Biochemist: The target is glutathione peroxidase, with this sequence: MREVPRRVLLAAPLLMATEASAQPVQSAFDFTMESLEGGPLKLADFRGRAMLVVNTASFCGFTPQYTGLQRLHDRYEARGFLVLGVPSNDFNQESRDAARIKEFCETTYGITFPMATLTSVRGPAAHPLFAWLSSRAGGPPRWNFHKYLVGRDGRSVRAFPTSTEPDSPVLTRAVEAALEGRPLV

The starting binder is a nanobody: QVQLVESGGGLVQAGGSLRLSCAASGLTSSIVSTAWFRRAPGKEREFVAVILHTNDTTYYADSVKGRFTISRDHAKNTVSLQMNSLRPEDTAVYYCWAYVFLGSDDSPRGEYREYWGQGTRVTVSA

Backbone model:
């Protein structure tokens, strides 16, 4: 077929880019991270669940939020929710040693929700998941314990700042909306 | 697949009323919830109202509480937005939105997808 030039130009972006799913990444579930325990942490394994993605640190004034994050995870897990913790030293308050991070989370806060390994969450070196979340929800983390709530479709994203406590009404109402298939507004 | 068609938009004077309708076709039994969003010129799309299909529970944006009512006609697979006490700031394109669960034997948790209508224009004159 001799008119390949115009179809090639249009076919590369147009057919999948003309609807709401115009971007190359379809959802948050398309990403893989590295687990704090070692090995891959495939977000596709969480497909259909609402996720609260939180950049964390062991030596921050907001680190006691781990307790609330664990309670939030426990409260909603059976209904299709999880917390995903992502340690980061981007704000200079984390260990560079994954084994020490793991030990701290387990022994001090009893964390049982999934944790990634030490990850960059802002700037040019940010993990692709955080670059994607930032683009959908008004920018990157500005401090430790910034939160991205991702809906069950893996596409709806709402950001919450560090100061939003895990058990606050604004966050728990948004988690309820995600679980019920309501807009995250 | 779900298809959504809005109707009922038009020109109305401030203080007046208008009823929007969203007709759903396709996999309509898979719809979890239906919502209305609106987009004013130069602004981002904003939430208006939602109805859950399991129990007809409704939620509203603060800006429309007490003036707008969302409801379902189960027999016709339609969702309506009754808009009363309209103001010029309600002028927008109104979009129907559906949240759909696509379960399958090959997917232990299933997939959720959103679908949008093409929109219907509402103009409220002063």
């Amino acid at each position: 077929m001799r008119e390949v030039p115009r179809r090639v130009l249009l076919a590369a972006p147009l057919l999948m880019a003309t609807e709401a799913s115009a971007q190359p990444v379809q959802s948050a579930f398309d990403f893989t991270m590295e687990s704090l325990e070692g090995g891959p942490l495939k977000l596709a394994d969480f497909r259909g669940r609402a996720m609260l993605v939180v950049n964390t640190a062991s030596f921050c004034g907001f680190t006691p939020q781990y307790t609330g994050l664990q309670r939030l995870h426990d409260r909603y897990e059976a209904r299709g929710f999880l917390v995903l913790g992502v340690p980061s030293n981007d704000f200079n308050q984390e260990s560079r040693d994954a084994a020490r991070i793991k030990e701290f989370c387990e022994t001090t806060y009893g964390i049982t929700f999934p944790m990634a390994t030490l990850t960059s969450v802002r700037g040019p070196a940010a993990h692709p998941l955080f670059a994607w979340l930032s683009s959908r929800a008004g920018g990157p983390p500005r401090w430790n314990f910034h939160k991205y709530l991702v809906g069950r479709d893996g596409r709806s994203v709402r950001a919450f700042p560090t100061s939003t406590e895990p058990d606050s009404p604004v966050l728990t109402r948004a988690v309820e909306a995600a679980l019920e298939g309501r807009p995250l507004v | 697949q779900v298809q959504l068609v809005e109707s009922g938009g038009g020109l109305v004077q401030a203080g007046g009323s208008l009823r929007l309708s969203c007709a759903a076709s396709g996999l309509t039994s898979s719809i979890v919830s239906t919502a209305w969003f609106r987009r004013a010129p130069g602004k981002e799309r904003e939430f208006v109202a939602v109805i859950l299909h399991t129990n007809d529970t409704t939620y509203y944006a603060d800006s429309v509480k007490g003036r707008f009512t969302i409801s379902r006609d189960h027999a016709k697979n339609t969702v309506s937005l009754q808009m009363n006490s309209l103001r010029p700031e309600d002028t927008a394109v109104y979009y129907c939105w559906a949240y759909v669960f696509l379960g399958s034997d090959d997917s232990p948790r299933g997939e959720y997808r959103e679908y949008w209508g093409q929109g219907t224009r509402v103009t409220v004159s002063a």

Where does it sit on the target?

Structural biologist: Every structure and outcome here is an in silico prediction, with binding judged by how a model scores the interface. Residues are numbered sequentially along each chain, not by an antibody scheme.

The site is mostly loops: target G48 and R49, target R152 and D153, and a C-terminal stretch running from helical E180 to V185. Binder F37, F47, V50 and W97 gather around target P183, while binder V50, L52 and Y59 lie against target R182. Binder S33 hydrogen bonds to the backbone of target G181, and CDR3 reaches the other two loops. Each trial is compared with the baseline, meaning the best design so far.

Biochemist: What does R109Y, in the binder's CDR3, do?

Structural biologist: It gives a large predicted loss. Binder R109 rests against target R49, an awkward pairing of positive charges. Tyrosine would remove that repulsion, yet the variant cannot be placed reliably on the target. The contacts don't explain this result, and the starting design remains the baseline.

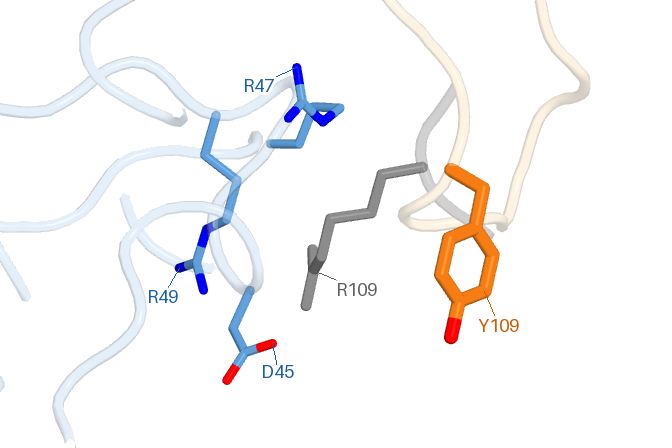
R109Y laid onto the earlier pose near target D45, R47 and R49, with the old side chain gray, the new one orange and target residues blue. In every panel, a dashed line is a polar contact in that particular model; the description keeps to bonds found in a majority of the models.

Biochemist: And Y99L, in the same loop?

Structural biologist: That variant is far inferior by the score. Binder Y99 hydrogen bonds to the backbone of target R152 and D153 and sits against D153 and G181. With leucine, no dependable binding geometry emerges. Its shorter side chain cannot form hydrogen bonds, so it probably gives up an anchor.

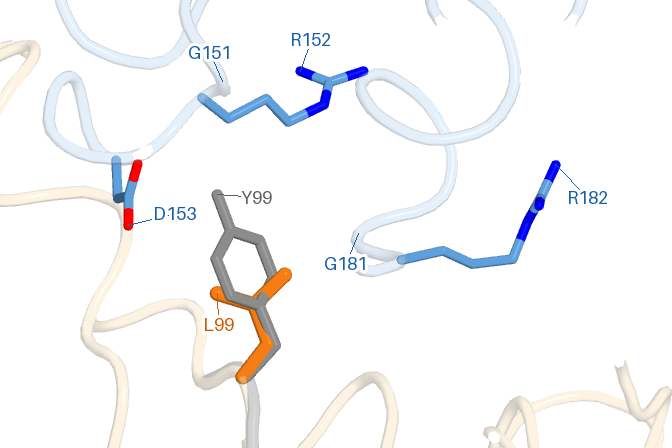
Y99L overlaid on the earlier pose, beside target R152, D153 and G181.

Biochemist: How does Y112P fare?

Structural biologist: The predicted loss is large. Binder Y112, also in CDR3, spans two target loops by contacting G48, R152 and D153, whereas the proline variant's position is uncertain. Proline both removes the broad ring and restricts the backbone, and either could be responsible.

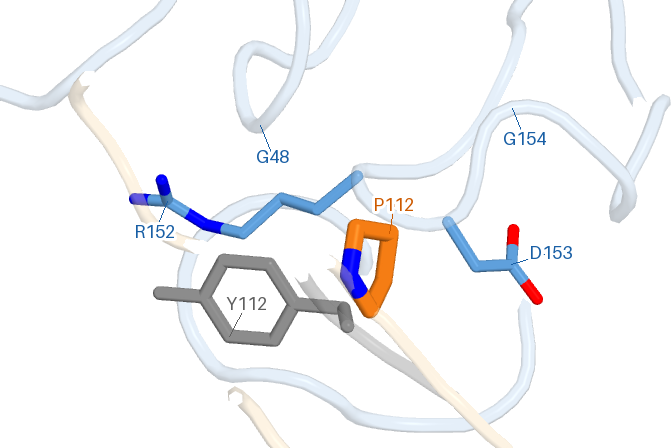
Y112P superimposed on the earlier pose, with target G48, R152 and D153.

Biochemist: What about T54R, in CDR2?

Structural biologist: It is superior by the score and becomes the baseline. Binder T54 has no consistent contact with the target, while the longer arginine just reaches target E180. Attraction between their opposite charges is a plausible reason, though the contact is too light to call a salt bridge. In this design, binder Y59 also hydrogen bonds to E180.

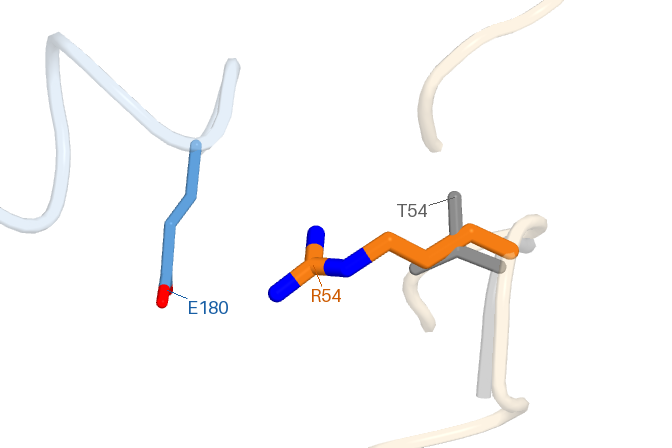
T54R shown with target E180.

Biochemist: With R54 carried forward, what does R113E do?

Structural biologist: It brings a large predicted loss. Binder R113, in CDR3, lies near target R155, so reversing its charge looks attractive on paper. But the glutamate only grazes R155, and the nanobody shifts on the target. The substitution may disturb the wider arrangement without gaining a firm charge pair in return.

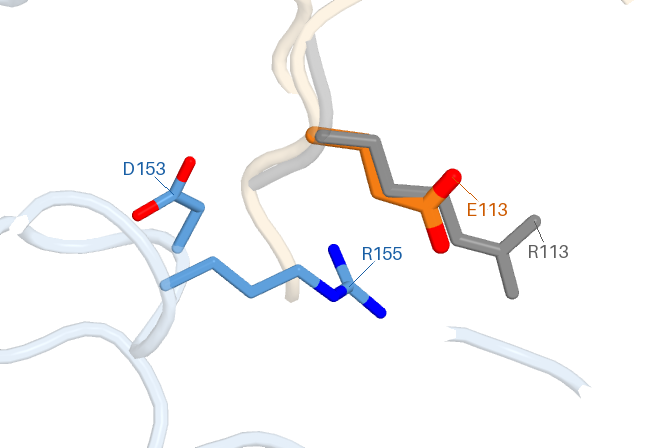
R113E alongside target D153 and R155.

Biochemist: How does R109S compare with the baseline?

Structural biologist: It is inferior by the score. In this baseline, binder R109 brushes target A44 and R47, and serine keeps only a faint contact with R47. A side chain that small may offer too little surface here, though such marginal contacts are thin evidence.

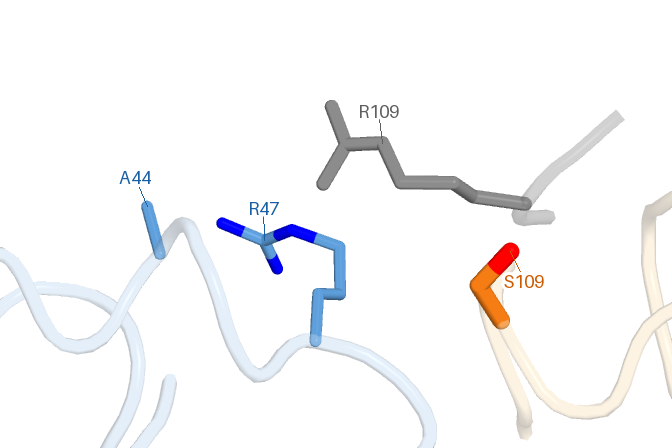
R109S near target A44 and R47.

Biochemist: And G110Q, next door?

Structural biologist: That is a large predicted loss. Binder G110 makes only glancing contact with target R47, and the glutamine variant has no trustworthy placement. Glycine allows backbone angles that other residues resist, so CDR3 may need that freedom, or may lack room for a side chain here.

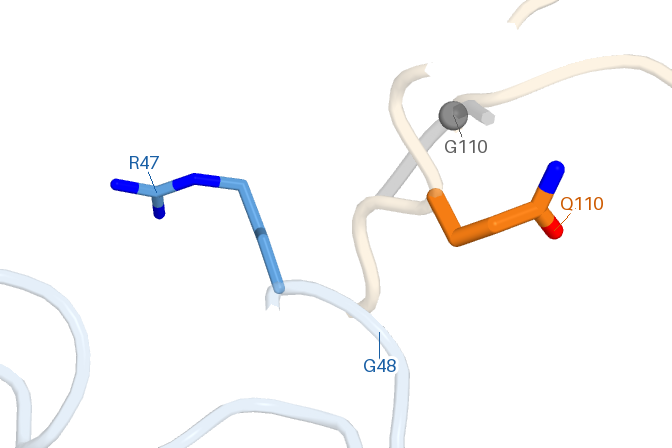
G110Q with target R47 and G48.

Biochemist: Back in CDR2, what happens with Y59I?

Structural biologist: By the score, it is far inferior. Binder Y59 does two jobs, hydrogen bonding to target E180 and lying against target R182. The isoleucine variant cannot be positioned with confidence. Isoleucine is hydrophobic, but it has neither a hydroxyl for the glutamate nor a flat face for the arginine, which likely matters.

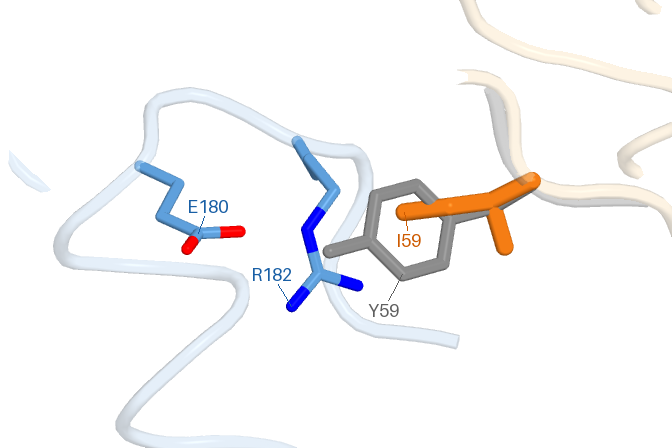
Y59I laid onto the earlier pose, next to target E180 and R182.

Biochemist: What does Y59D give at that position?

Structural biologist: Another large predicted loss, with no reliable arrangement to replace the tyrosine's contacts. Aspartate could in principle pair with target R182, but it is short and would bring negative charge near target E180. Together, the two substitutions suggest that this spot suits a ring with a polar tip.

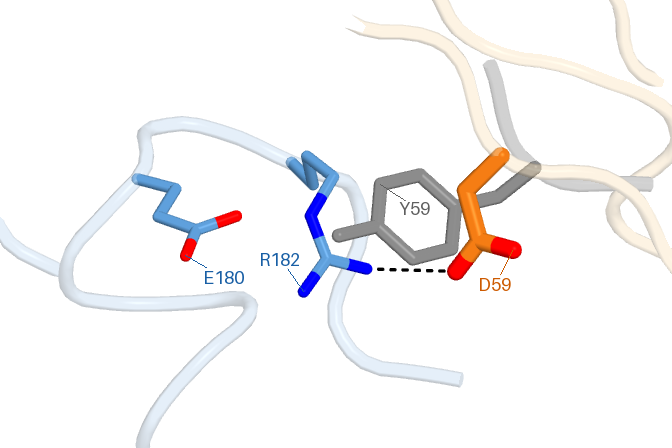
Y59D with target E180 and R182.

Biochemist: How does Y99L behave now that the binder has R54?

Structural biologist: It is again far inferior by the score. Binder Y99 still bonds to the backbone of target R152 and D153 in this baseline, and leucine again leaves the complex poorly defined. R54 apparently cannot compensate for what the tyrosine supplies.

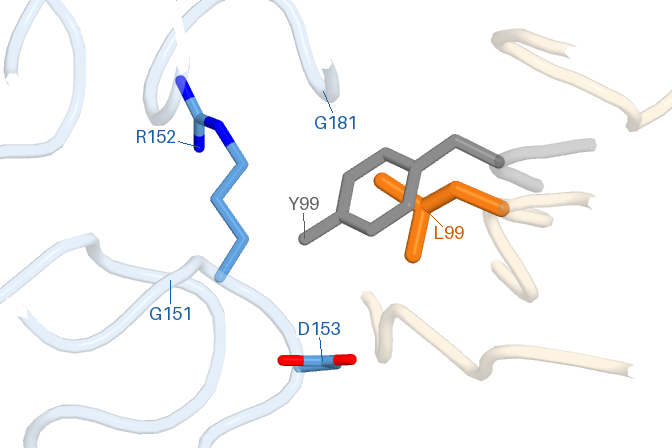
Y99L among target G151, R152, D153 and G181.

Biochemist: And Y99S?

Structural biologist: The predicted loss is large here too, and the nanobody's placement is unclear. Serine keeps a hydroxyl but holds it close to the binder's main chain. It probably cannot reach the target backbone as tyrosine does, and it has no ring to lay against target D153 and G181.

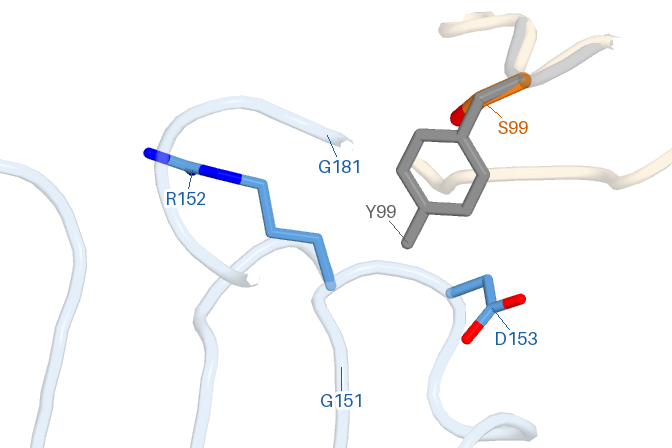
Y99S overlaid on the earlier pose, near target R152, D153 and G181.

Biochemist: What is the outcome of R54D?

Structural biologist: A large predicted loss, so arginine stays. Binder R54 lightly touches target E180, while the aspartate variant finds no convincing fit. The series is consistent with an electrostatic explanation: near that glutamate, positive arginine is favored over both neutral threonine and negative aspartate.

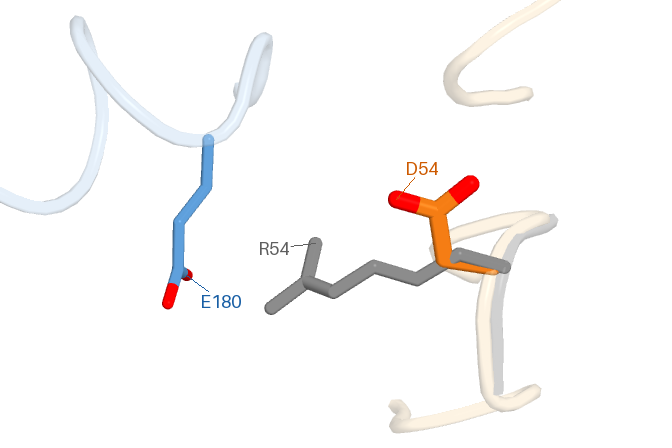
R54D superimposed on the earlier pose, beside target E180.

Biochemist: What does R109Y do on the present baseline?

Structural biologist: It gives a predicted gain, and the baseline now carries both R54 and Y109. Where binder R109 only skims target A44 and R47, tyrosine settles against target G48, R49 and G80. Glycines leave the backbone accessible to a flat ring, and a neutral side chain avoids repelling the nearby arginines, so both features may help.

The same substitution is a large predicted loss in the starting design, which differs only at binder position 54. Its effect therefore depends on that residue, although the contacts don't reveal how.

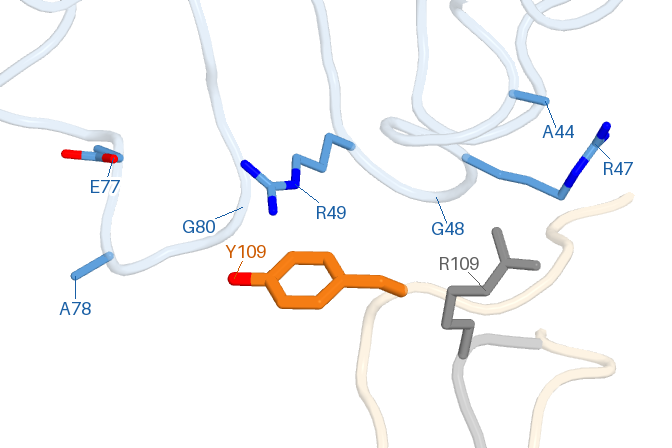
R109Y with target A44, R47, G48, R49 and G80.

Biochemist: From that baseline, how does Y99R fare?

Structural biologist: It is far inferior by the score. Binder Y99 now lies against target R152 as well as D153 and G181, and keeps its backbone hydrogen bonds. Arginine yields no credible binding geometry. It is long and can donate hydrogen bonds, but it is also flexible and would put positive charge beside R152. Taken with leucine and serine, it suggests a need for a hydroxyl held out on a rigid ring.

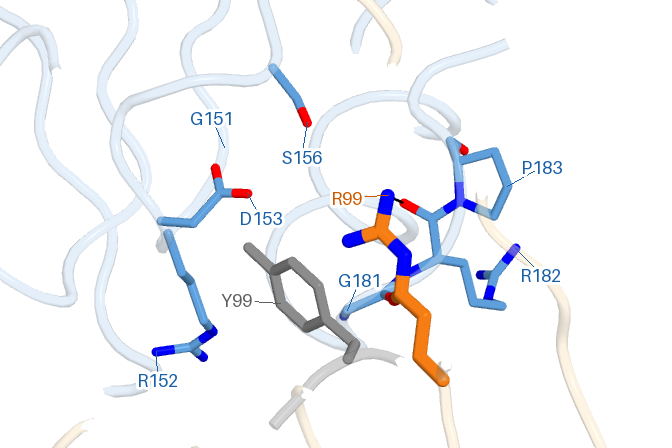
Y99R amid target R152, D153, G181 and R182.

Biochemist: And Y112V?

Structural biologist: That trial shows a large predicted loss. Binder Y112 covers target G48, R152 and D153, and with valine the nanobody's position becomes doubtful. Valine lacks proline's severe backbone restriction, so the missing aromatic side chain is the simplest explanation for both results.

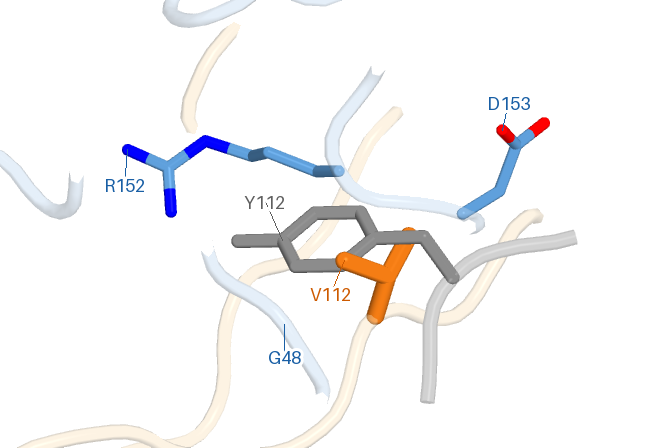
Y112V beside target G48, R152 and D153.

Biochemist: Which design ranks highest overall?

Structural biologist: The one with T54R and R109Y. It is far superior to the start by the score, and its interface is predicted with confidence.

Its sequence is: QVQLVESGGGLVQAGGSLRLSCAASGLTSSIVSTAWFRRAPGKEREFVAVILHRNDTTYYADSVKGRFTISRDHAKNTVSLQMNSLRPEDTAVYYCWAYVFLGSDDSPYGEYREYWGQGTRVTVSA

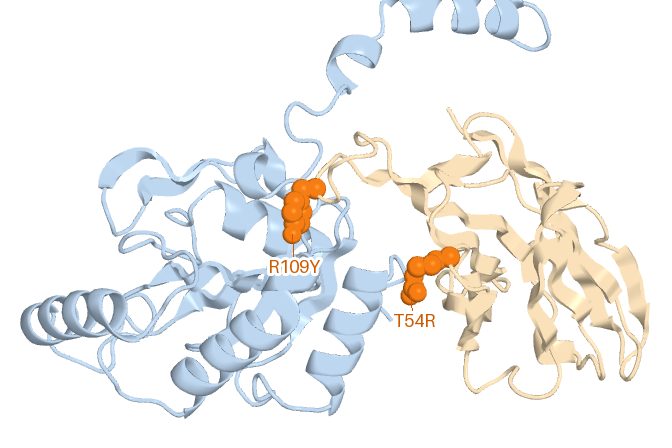
The whole final complex, with the target pale blue, the binder pale orange and the side chains changed by T54R and R109Y as orange spheres.

Biochemist: So what does this target want from a binder?

Structural biologist: The predictions favor tyrosines laid against its loops. Binder Y99 bonds to the backbone of target R152 and D153, Y112 bridges those residues and target G48, and Y59 engages target E180 and R182. They also favor arginine at binder 54, near target E180, and, with that in place, tyrosine at 109 against target G48, R49 and G80. The binder's hydrophobic cluster of F37, F47, V50 and W97 around target P183 persists, as does the S33 hydrogen bond, though no trial tests them.

The predictions disfavor trading binder Y59, Y99 or Y112 for the nonaromatic residues tried, shrinking 109 to serine, replacing G110 with glutamine, or putting an acid at 54 or 113. Charge matching alone is a poor guide: the best design still has binder R113 near target R155 and binder E114 near target D153, and reversing the charge at 113 is a large predicted loss.